# Recognition of the valyl-tRNA synthetase modifier by a nanobody

This site on the valyl-tRNA synthetase modifier poses a mixed chemical problem. Its helices expose hydrophobic side chains among acids and amides, and an adjoining loop presents a proline and polar backbone. A binder must cover the nonpolar surface while compensating any polar groups it shields from water.

Target sequence: MQKIALVLSLLLISGANASGDNMEESLKIAKSFCSTNAECIDILSLQLDGAYEDGVRASKSKSEWNVLINRKTKQLNNLCDKAPNTEICFDYRNRLLEQYMRGLTN

Starting nanobody: EVQLVESGGGLVQPGGSLTLSCAASGFTSSIDVMAWYRQAPGKKRELVAGILSGGIPAYMDSVKGRFTISRDNAKNSVYLQMNSLRAEDTAVYYCAALVFGISNKVYWGQGTLVTVSS

Backbone model:
Amino acid sequence: MQKIALVLSLLLISGANASGDNMEESLKIAKSFCSTNAECIDILSLQLDGAYEDGVRASKSKSEWNVLINRKTKQLNNLCDKAPNTEICFDYRNRLLEQYMRGLTN
Amino acid sequence: EVQLVESGGGLVQPGGSLTLSCAASGFTSSIDVMAWYRQAPGKKRELVAGILSGGIPAYMDSVKGRFTISRDNAKNSVYLQMNSLRAEDTAVYYCAALVFGISNKVYWGQGTLVTVSS
Repeated sequence: MQKIALVLSLLLISGANASGDNMEESLKIAKSFCSTNAECIDILSLQLDGAYEDGVRASKSKSEWNVLINRKTKQLNNLCDKAPNTEICFDYRNRLLEQYMRGLTN
Repeated sequence: EVQLVESGGGLVQPGGSLTLSCAASGFTSSIDVMAWYRQAPGKKRELVAGILSGGIPAYMDSVKGRFTISRDNAKNSVYLQMNSLRAEDTAVYYCAALVFGISNKVYWGQGTLVTVSS
């Protein structure tokens, strides 16, 4: 786990592949939804990082991957009900699931 | 007219607990994310926790294990259970709401003061 803060779009870099680097990825994804809106970026990146962390925790369970992924998918199922922009919301939901799966495979 | 109204702030001793509430009104759509921010004296406002409309929470590291965010979509409300409070948790706590859309505007409440006296 590398603690050297090298590049400004990151706060740490790990060649060991799993660390606070997920917050860096979460910020990148959030910016694609929020553009320059700082509070939108904060809120959305926190949720993306939380999904990754949920995946890391789930990876320590004895359950099969398909059970865990199906459960997370059901948990996210109603996220976009009545969303004013369903296409944006579906894209964000997909990113949350992707972050969860990245955490599972850490 | 959109409103977010916080309540539940107060004075508490270190190690104590408080529950904050925020009621949202005037929204014509569902609220995609509700969140709590806080601002300590002389500090920038910082995100504390967020919760998706599906009830999925996320927390900043500084509060993980001590704070629990929850929401009641039927009441359009979000809650923050704060346990094991520390002096550094002293701040004005603000409710925030995000609706996905053209502006991605974040709506704010007025704030409620939490003081943890050591």

All structures and outcomes here are computed predictions, untested by experiment. Numbering is sequential along each chain, and residues belong to the nanobody unless identified as the target's.

## Ser53His/Tyr59Ile/Val106Trp

Ser53 in CDR2 hydrogen-bonds to the backbone of target Leu79, Tyr59 grazes target Leu46, and Val106 in CDR3 rests on target Glu39 and Ile43. By the model, this candidate is far less likely to bind than the start. No reliable complex emerges, so crowding by tryptophan is only one possible cause.

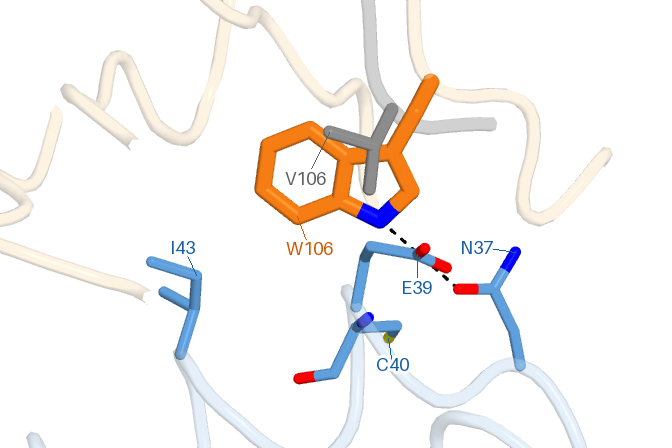
Val106Trp beside target Glu39 and Ile43, with the old side chain gray, the new one orange and target residues blue. Throughout, dashed lines are the polar contacts of just the one model drawn; the description keeps to bonds found in a majority of the models.

## Val33Ile

Val33 in CDR1 lies against target Ile43. Predicted binding becomes more likely, making this the best design so far. Isoleucine keeps that contact and, in this structure, also reaches target Leu44, Gln47 and Tyr92. Its extra carbon probably fills space beside the helix without burying a polar group.

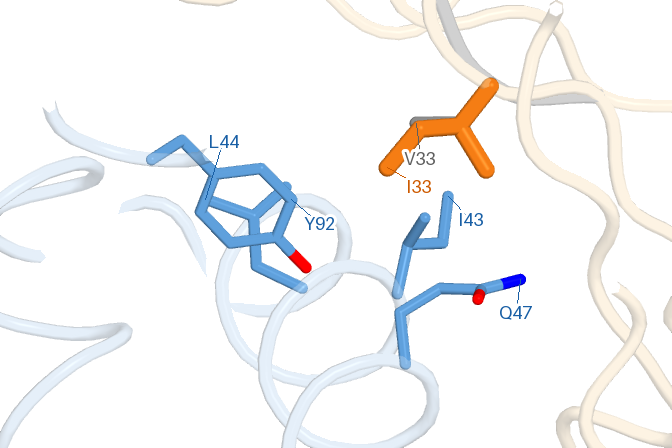
Val33Ile among target Ile43, Leu44, Gln47 and Tyr92.

## Leu52Thr/Ser53Gly/Tyr59Ala

Leu52 spans target Gln47 and Leu79, Ser53 bonds to the latter's backbone, and Tyr59 skims target Leu46. The model finds binding far less likely than with Val33Ile alone. Thr52 retains only target Gln47, and Gly53 loses the hydrogen bond, suggesting that the shorter residues release CDR2's hold on target Leu79.

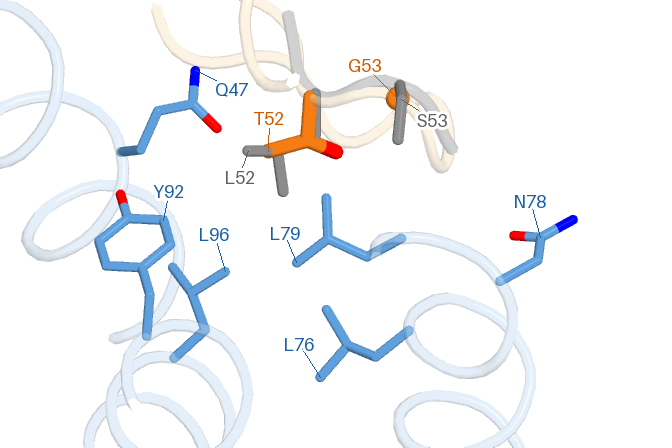
Leu52Thr and Ser53Gly near target Gln47 and Leu79.

## Ser29Phe

Ser29 in CDR1 meets Pro84 in the target's loop. The modelled likelihood of binding hardly changes, and serine stays. Phenylalanine touches the same proline, its ring apparently finding no further partner.

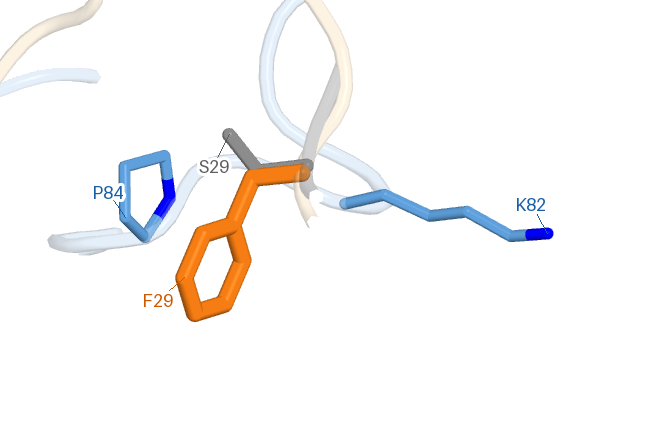
Ser29Phe beside target Lys82 and Pro84.

## Asp32Lys/Ile56Ser/Phe100Tyr

Asp32 brushes the target around Pro84, and Ile56 covers target Gln75 and Leu76. Phe100 in CDR3 nestles among target Leu44, Ile88, Cys89 and Tyr92. Binding is predicted to be far less likely than for the best design so far, and the nanobody cannot be placed reliably. A hydroxyl in that largely nonpolar pocket could be costly, but so could the charge reversal or the shortened side chain.

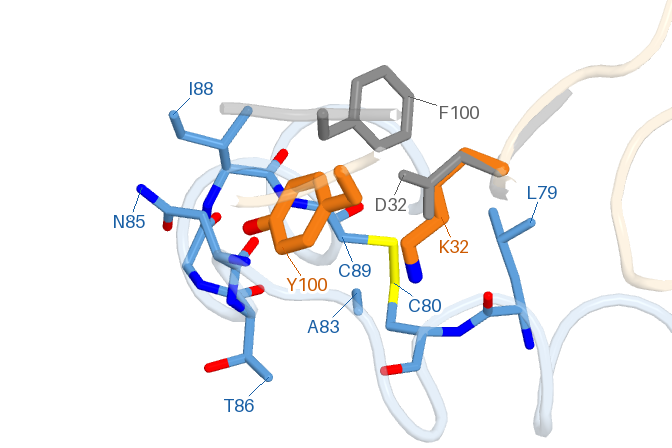
Phe100Tyr and Asp32Lys laid onto the earlier design's pose, near target Leu79, Ile88 and Cys89.

## Ser53Asn/Ile56Thr/Gly101Glu

Ser53 bonds to the backbone of target Leu79, Ile56 contacts target Gln75 and Leu76, and Gly101 just reaches target Ile88. This candidate is more likely to bind, by the model, and all three mutations join Val33Ile.

Asn53 bonds to the backbones of target Asn78 and Leu79 and leans on the leucine. Thr56 trades its packing for a bond from its backbone to target Gln47, while Glu101 remains peripheral. The amide's longer reach is a plausible benefit, although its effect is not isolated.

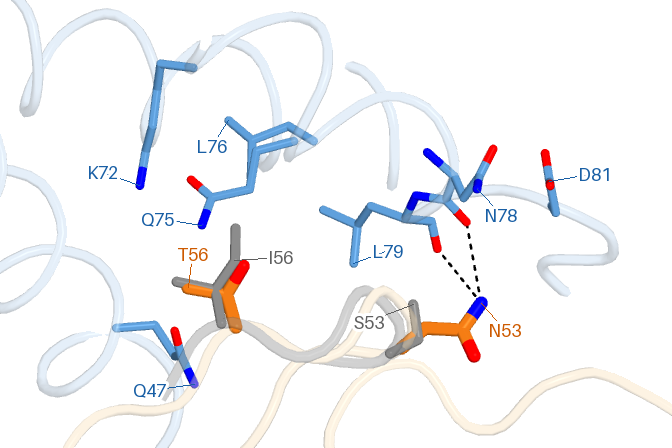
Ile56Thr and Ser53Asn near target Gln47, Asn78 and Leu79.

## Ile33Tyr/Ala58Gln/Phe100Trp

Ile33 touches target Ile43 and Tyr92, Ala58 sits against target Leu46 and Gln47, and Phe100 occupies the pocket by target Ile88. The predicted chance of binding falls steeply, and the mutations are dropped. No dependable structure results, but enlarging three packed residues together may overfill the interface.

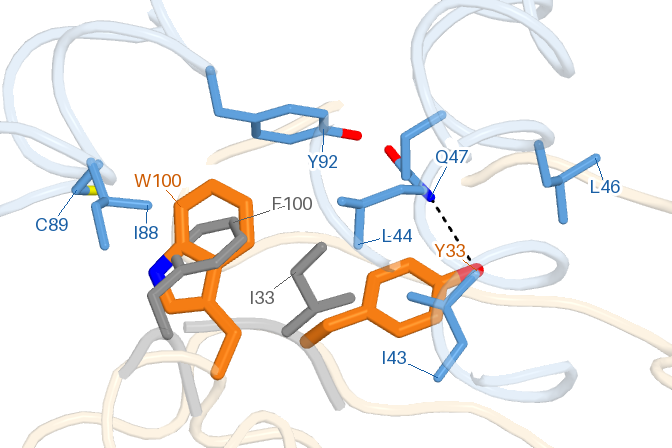
Phe100Trp and Ile33Tyr with target Ile43, Ile88 and Tyr92.

## Ser29Met/Ser30Arg/Ala58Asp

Ser29 contacts target Pro84, Ser30 bonds to the target backbone from Asp81 to Ala83, and Ala58 faces target Leu46 and Gln47. The model rates this candidate far less likely to bind than the best design so far.

Met29 keeps the proline contact, Arg30 shifts its bonds to target Leu79 and Asp81, and Asn53 loses its hold on that leucine. Asp58 places a carboxylate against target Leu46. Either this rearrangement or the cost of desolvating the acid could be responsible.

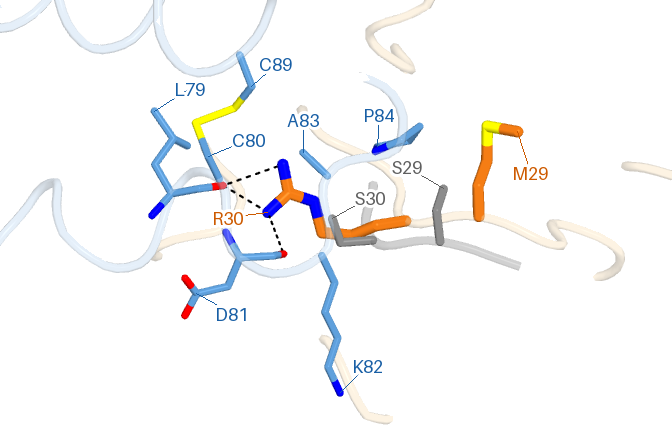
Ser30Arg and Ser29Met along the target from Leu79 to Pro84.

## Thr56Ile

Thr56 in CDR2 bonds through its backbone to target Gln47. Binding is about as likely as before in the model, so threonine remains. Isoleucine exchanges that bond for packing against target Gln75 and Leu76, apparently an even trade.

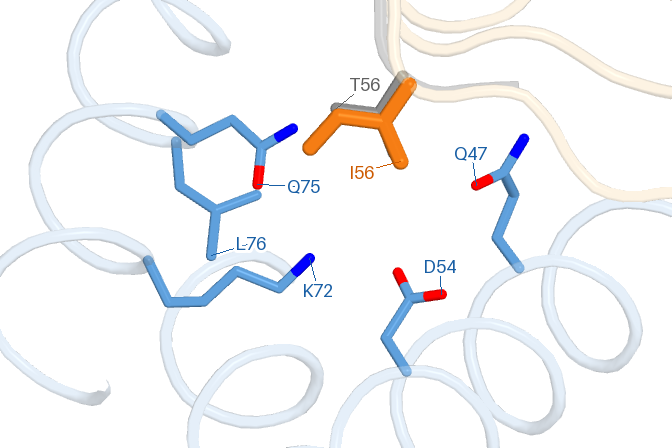
Thr56Ile near target Gln47, Gln75 and Leu76.

## Asp32Lys/Ile33Lys/Leu98Phe

Asp32 lightly touches the target's loop, Ile33 meets target Ile43 and Tyr92, and Leu98 covers target Cys40, Ile43 and Leu44. Against the best design so far, predicted binding is far less likely. Without a trustworthy complex the cause is uncertain, though lysine's charge seems ill suited to the hydrophobic surroundings of position 33.

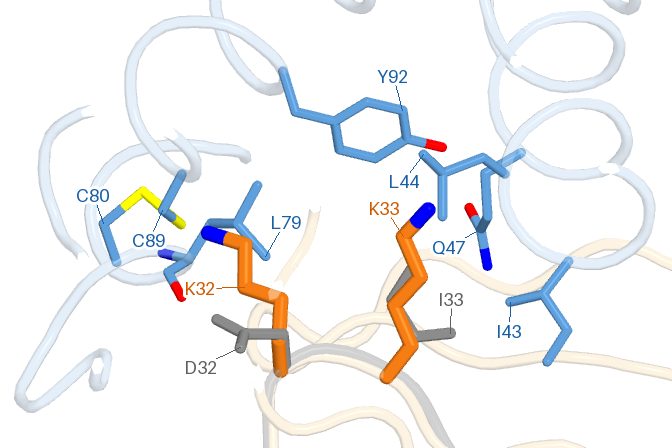
Ile33Lys and Asp32Lys laid onto the earlier design's pose, near target Ile43, Leu79 and Tyr92.

## Leu98Tyr

Leu98 in CDR3 lies across target Cys40, Ile43 and Leu44. The model sees little difference in the likelihood of binding, and leucine is retained. Tyrosine still covers target Cys40 and Leu44, so its ring seems an adequate substitute despite some contacts lost elsewhere.

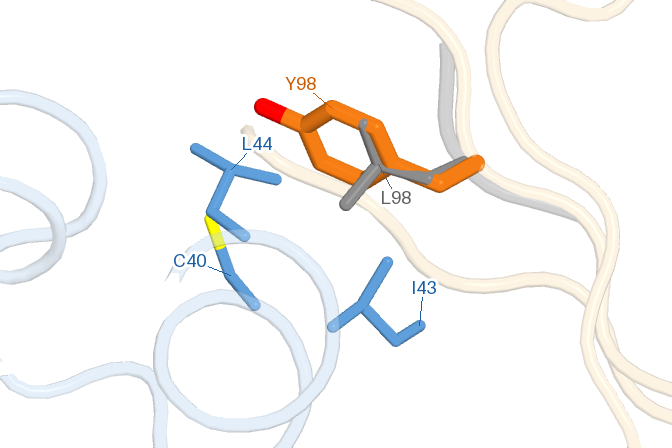
Leu98Tyr against target Cys40, Ile43 and Leu44.

## Ser30Gly

Ser30 bonds to the backbone of target Asp81, Lys82 and Ala83. This candidate is computed to be about equally likely to bind and is not adopted. Glycine preserves only the bond between its own backbone and that of target Lys82. The serine hydroxyl presumably adds little, perhaps because water can replace it.

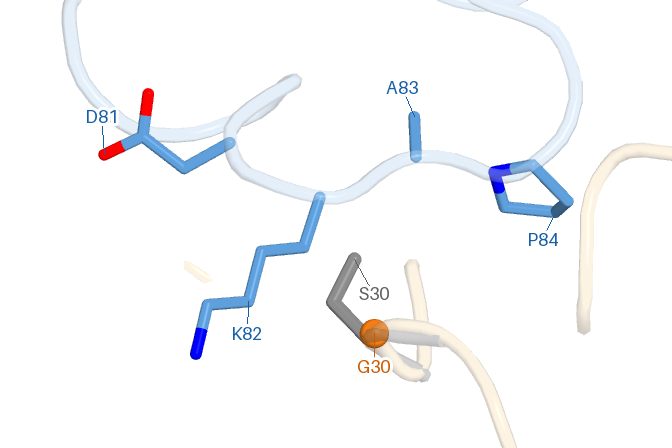
Ser30Gly beside target Asp81, Lys82 and Ala83.

## Leu52Tyr

Leu52 in CDR2 fits among target Gln47, Leu79 and Leu96. This mutation alone makes binding far less likely in the model, and leucine stays. Tyrosine keeps those partners and adds target Leu76, but Thr56 loses its bond to target Gln47. The rigid ring may displace CDR2 or bury an unpaired hydroxyl: more contact need not mean a better fit.

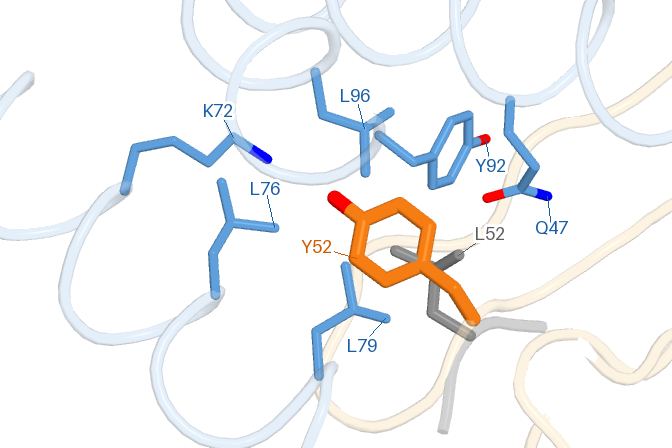
Leu52Tyr among target Gln47, Leu76, Leu79 and Leu96.

## Ser30Phe/Tyr59Trp/Val106Ile

Ser30 bonds to the target's loop, Tyr59 grazes target Leu46, and Val106 contacts target Glu39 and Ile43. The modelled chance of binding drops far below that of the best design so far. Phe30 touches target Lys82 without hydrogen bonds, Trp59 stays marginal, and Ile106 exchanges target Ile43 for Cys40. Ile33, Asn53 and Thr56 also lose contacts, suggesting that added bulk shifts the nanobody.

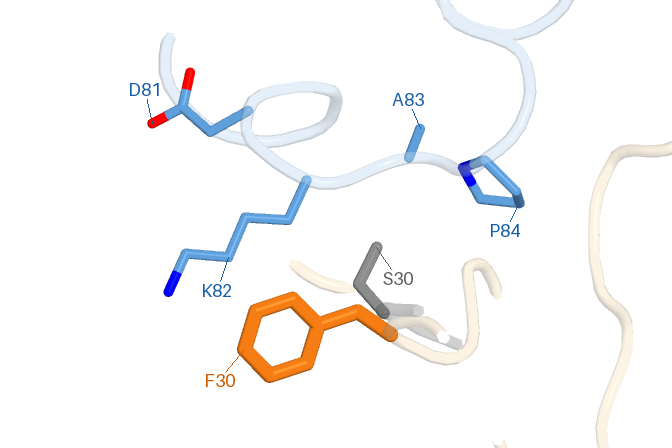
Ser30Phe by the target from Asp81 to Pro84.

## Ser29Trp/Ala58Val/Asn104Gly

Ser29 meets target Pro84, and Ala58 meets target Leu46 and Gln47. Asn104 in CDR3 bonds to the backbone of target Phe33 and rests on target Cys40. Far less likely to bind by the model, this candidate is set aside.

Trp29 and Val58 keep the same partners, whereas Gly104 offers only a backbone bond to target Asn37. The salt bridge from Lys64 to target Glu53 also disappears. Loss of the amide or crowding at position 58 could explain the result.

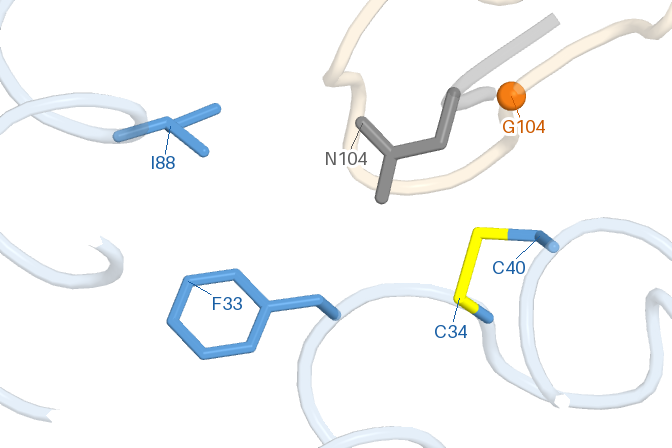
Asn104Gly near target Phe33 and Cys40.

## Gly54Asn/Thr56Ile/Glu101Gly

Gly54 scarcely reaches target Leu79, Thr56 bonds to target Gln47, and Glu101 skims target Ile88. The model judges binding more likely, and this becomes the best design so far.

Asn54 bonds to the backbone of target Gln75 and to target Asn78, while lying against target Leu79. Ile56 keeps the backbone bond and adds target Gln75, and Gly101 remains peripheral. Since Thr56Ile alone is neutral, the new amide is the likeliest contributor, though Glu101Gly may share the credit.

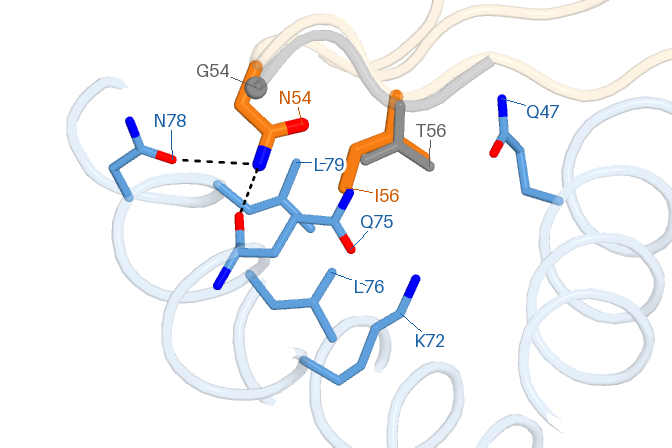
Thr56Ile and Gly54Asn with target Gln47, Gln75, Asn78 and Leu79.

## Ser30Trp/Asn54Ser/Val99Met

Ser30 bonds to the backbone of target Lys82, Asn54 bridges target Gln75 and Asn78, and Val99 rests on target Pro84. Binding is predicted to be less likely, so the mutations are not kept. Trp30 and Ser54 lose the hydrogen bonds, and Met99 only grazes the proline. Serine is probably too short to replace the amide, although any of the three may contribute.

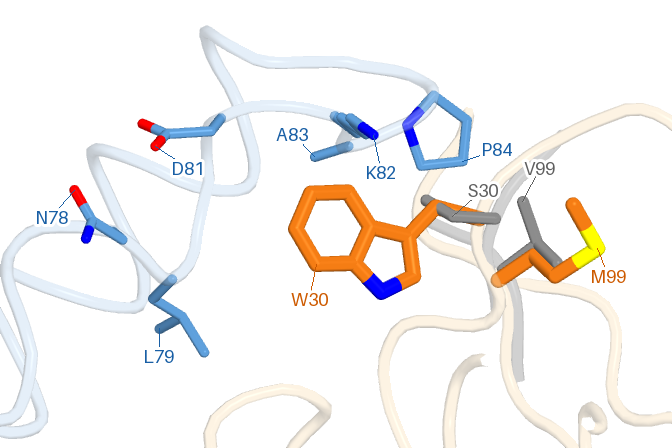
Ser30Trp and Val99Met near target Lys82 and Pro84.

## What the predictions favor

The best design overall carries Val33Ile/Ser53Asn/Gly54Asn and, by the model, is far more likely to bind than the start.

Final sequence: EVQLVESGGGLVQPGGSLTLSCAASGFTSSIDIMAWYRQAPGKKRELVAGILNNGIPAYMDSVKGRFTISRDNAKNSVYLQMNSLRAEDTAVYYCAALVFGISNKVYWGQGTLVTVSS

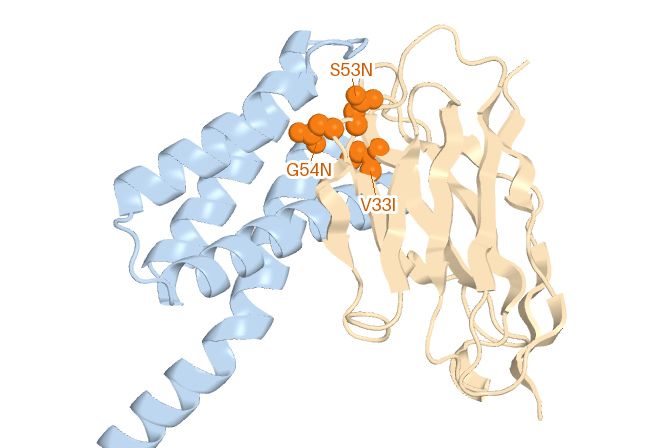
The final complex, with the target pale blue, the nanobody pale orange and side chains that differ from the start as orange spheres.

The predictions favor a closely fitted hydrophobic center. Ile33, Ala35, Tyr37, Leu47 and Val106 surround target Ile43, Leu52 covers target Leu79, and Phe100 sits by target Ile88 and Tyr92. Single mutations support isoleucine over valine at 33 and leucine over tyrosine at 52.

Around this center, they favor amides able to reach the target's backbone: asparagine at 53, 54 and 104. That evidence comes from combined mutations, as does the case for a small residue at 58. Phenylalanine at 29, glycine at 30 and tyrosine at 98 are tolerated without gain, and 56 accepts threonine or isoleucine.

The clearest change to avoid is tyrosine at 52. Less certainly, the predictions also disfavor shortening 52 and 53, placing lysine at 32, adding charge or much bulk at 33 or 58, and enlarging 100 or 106.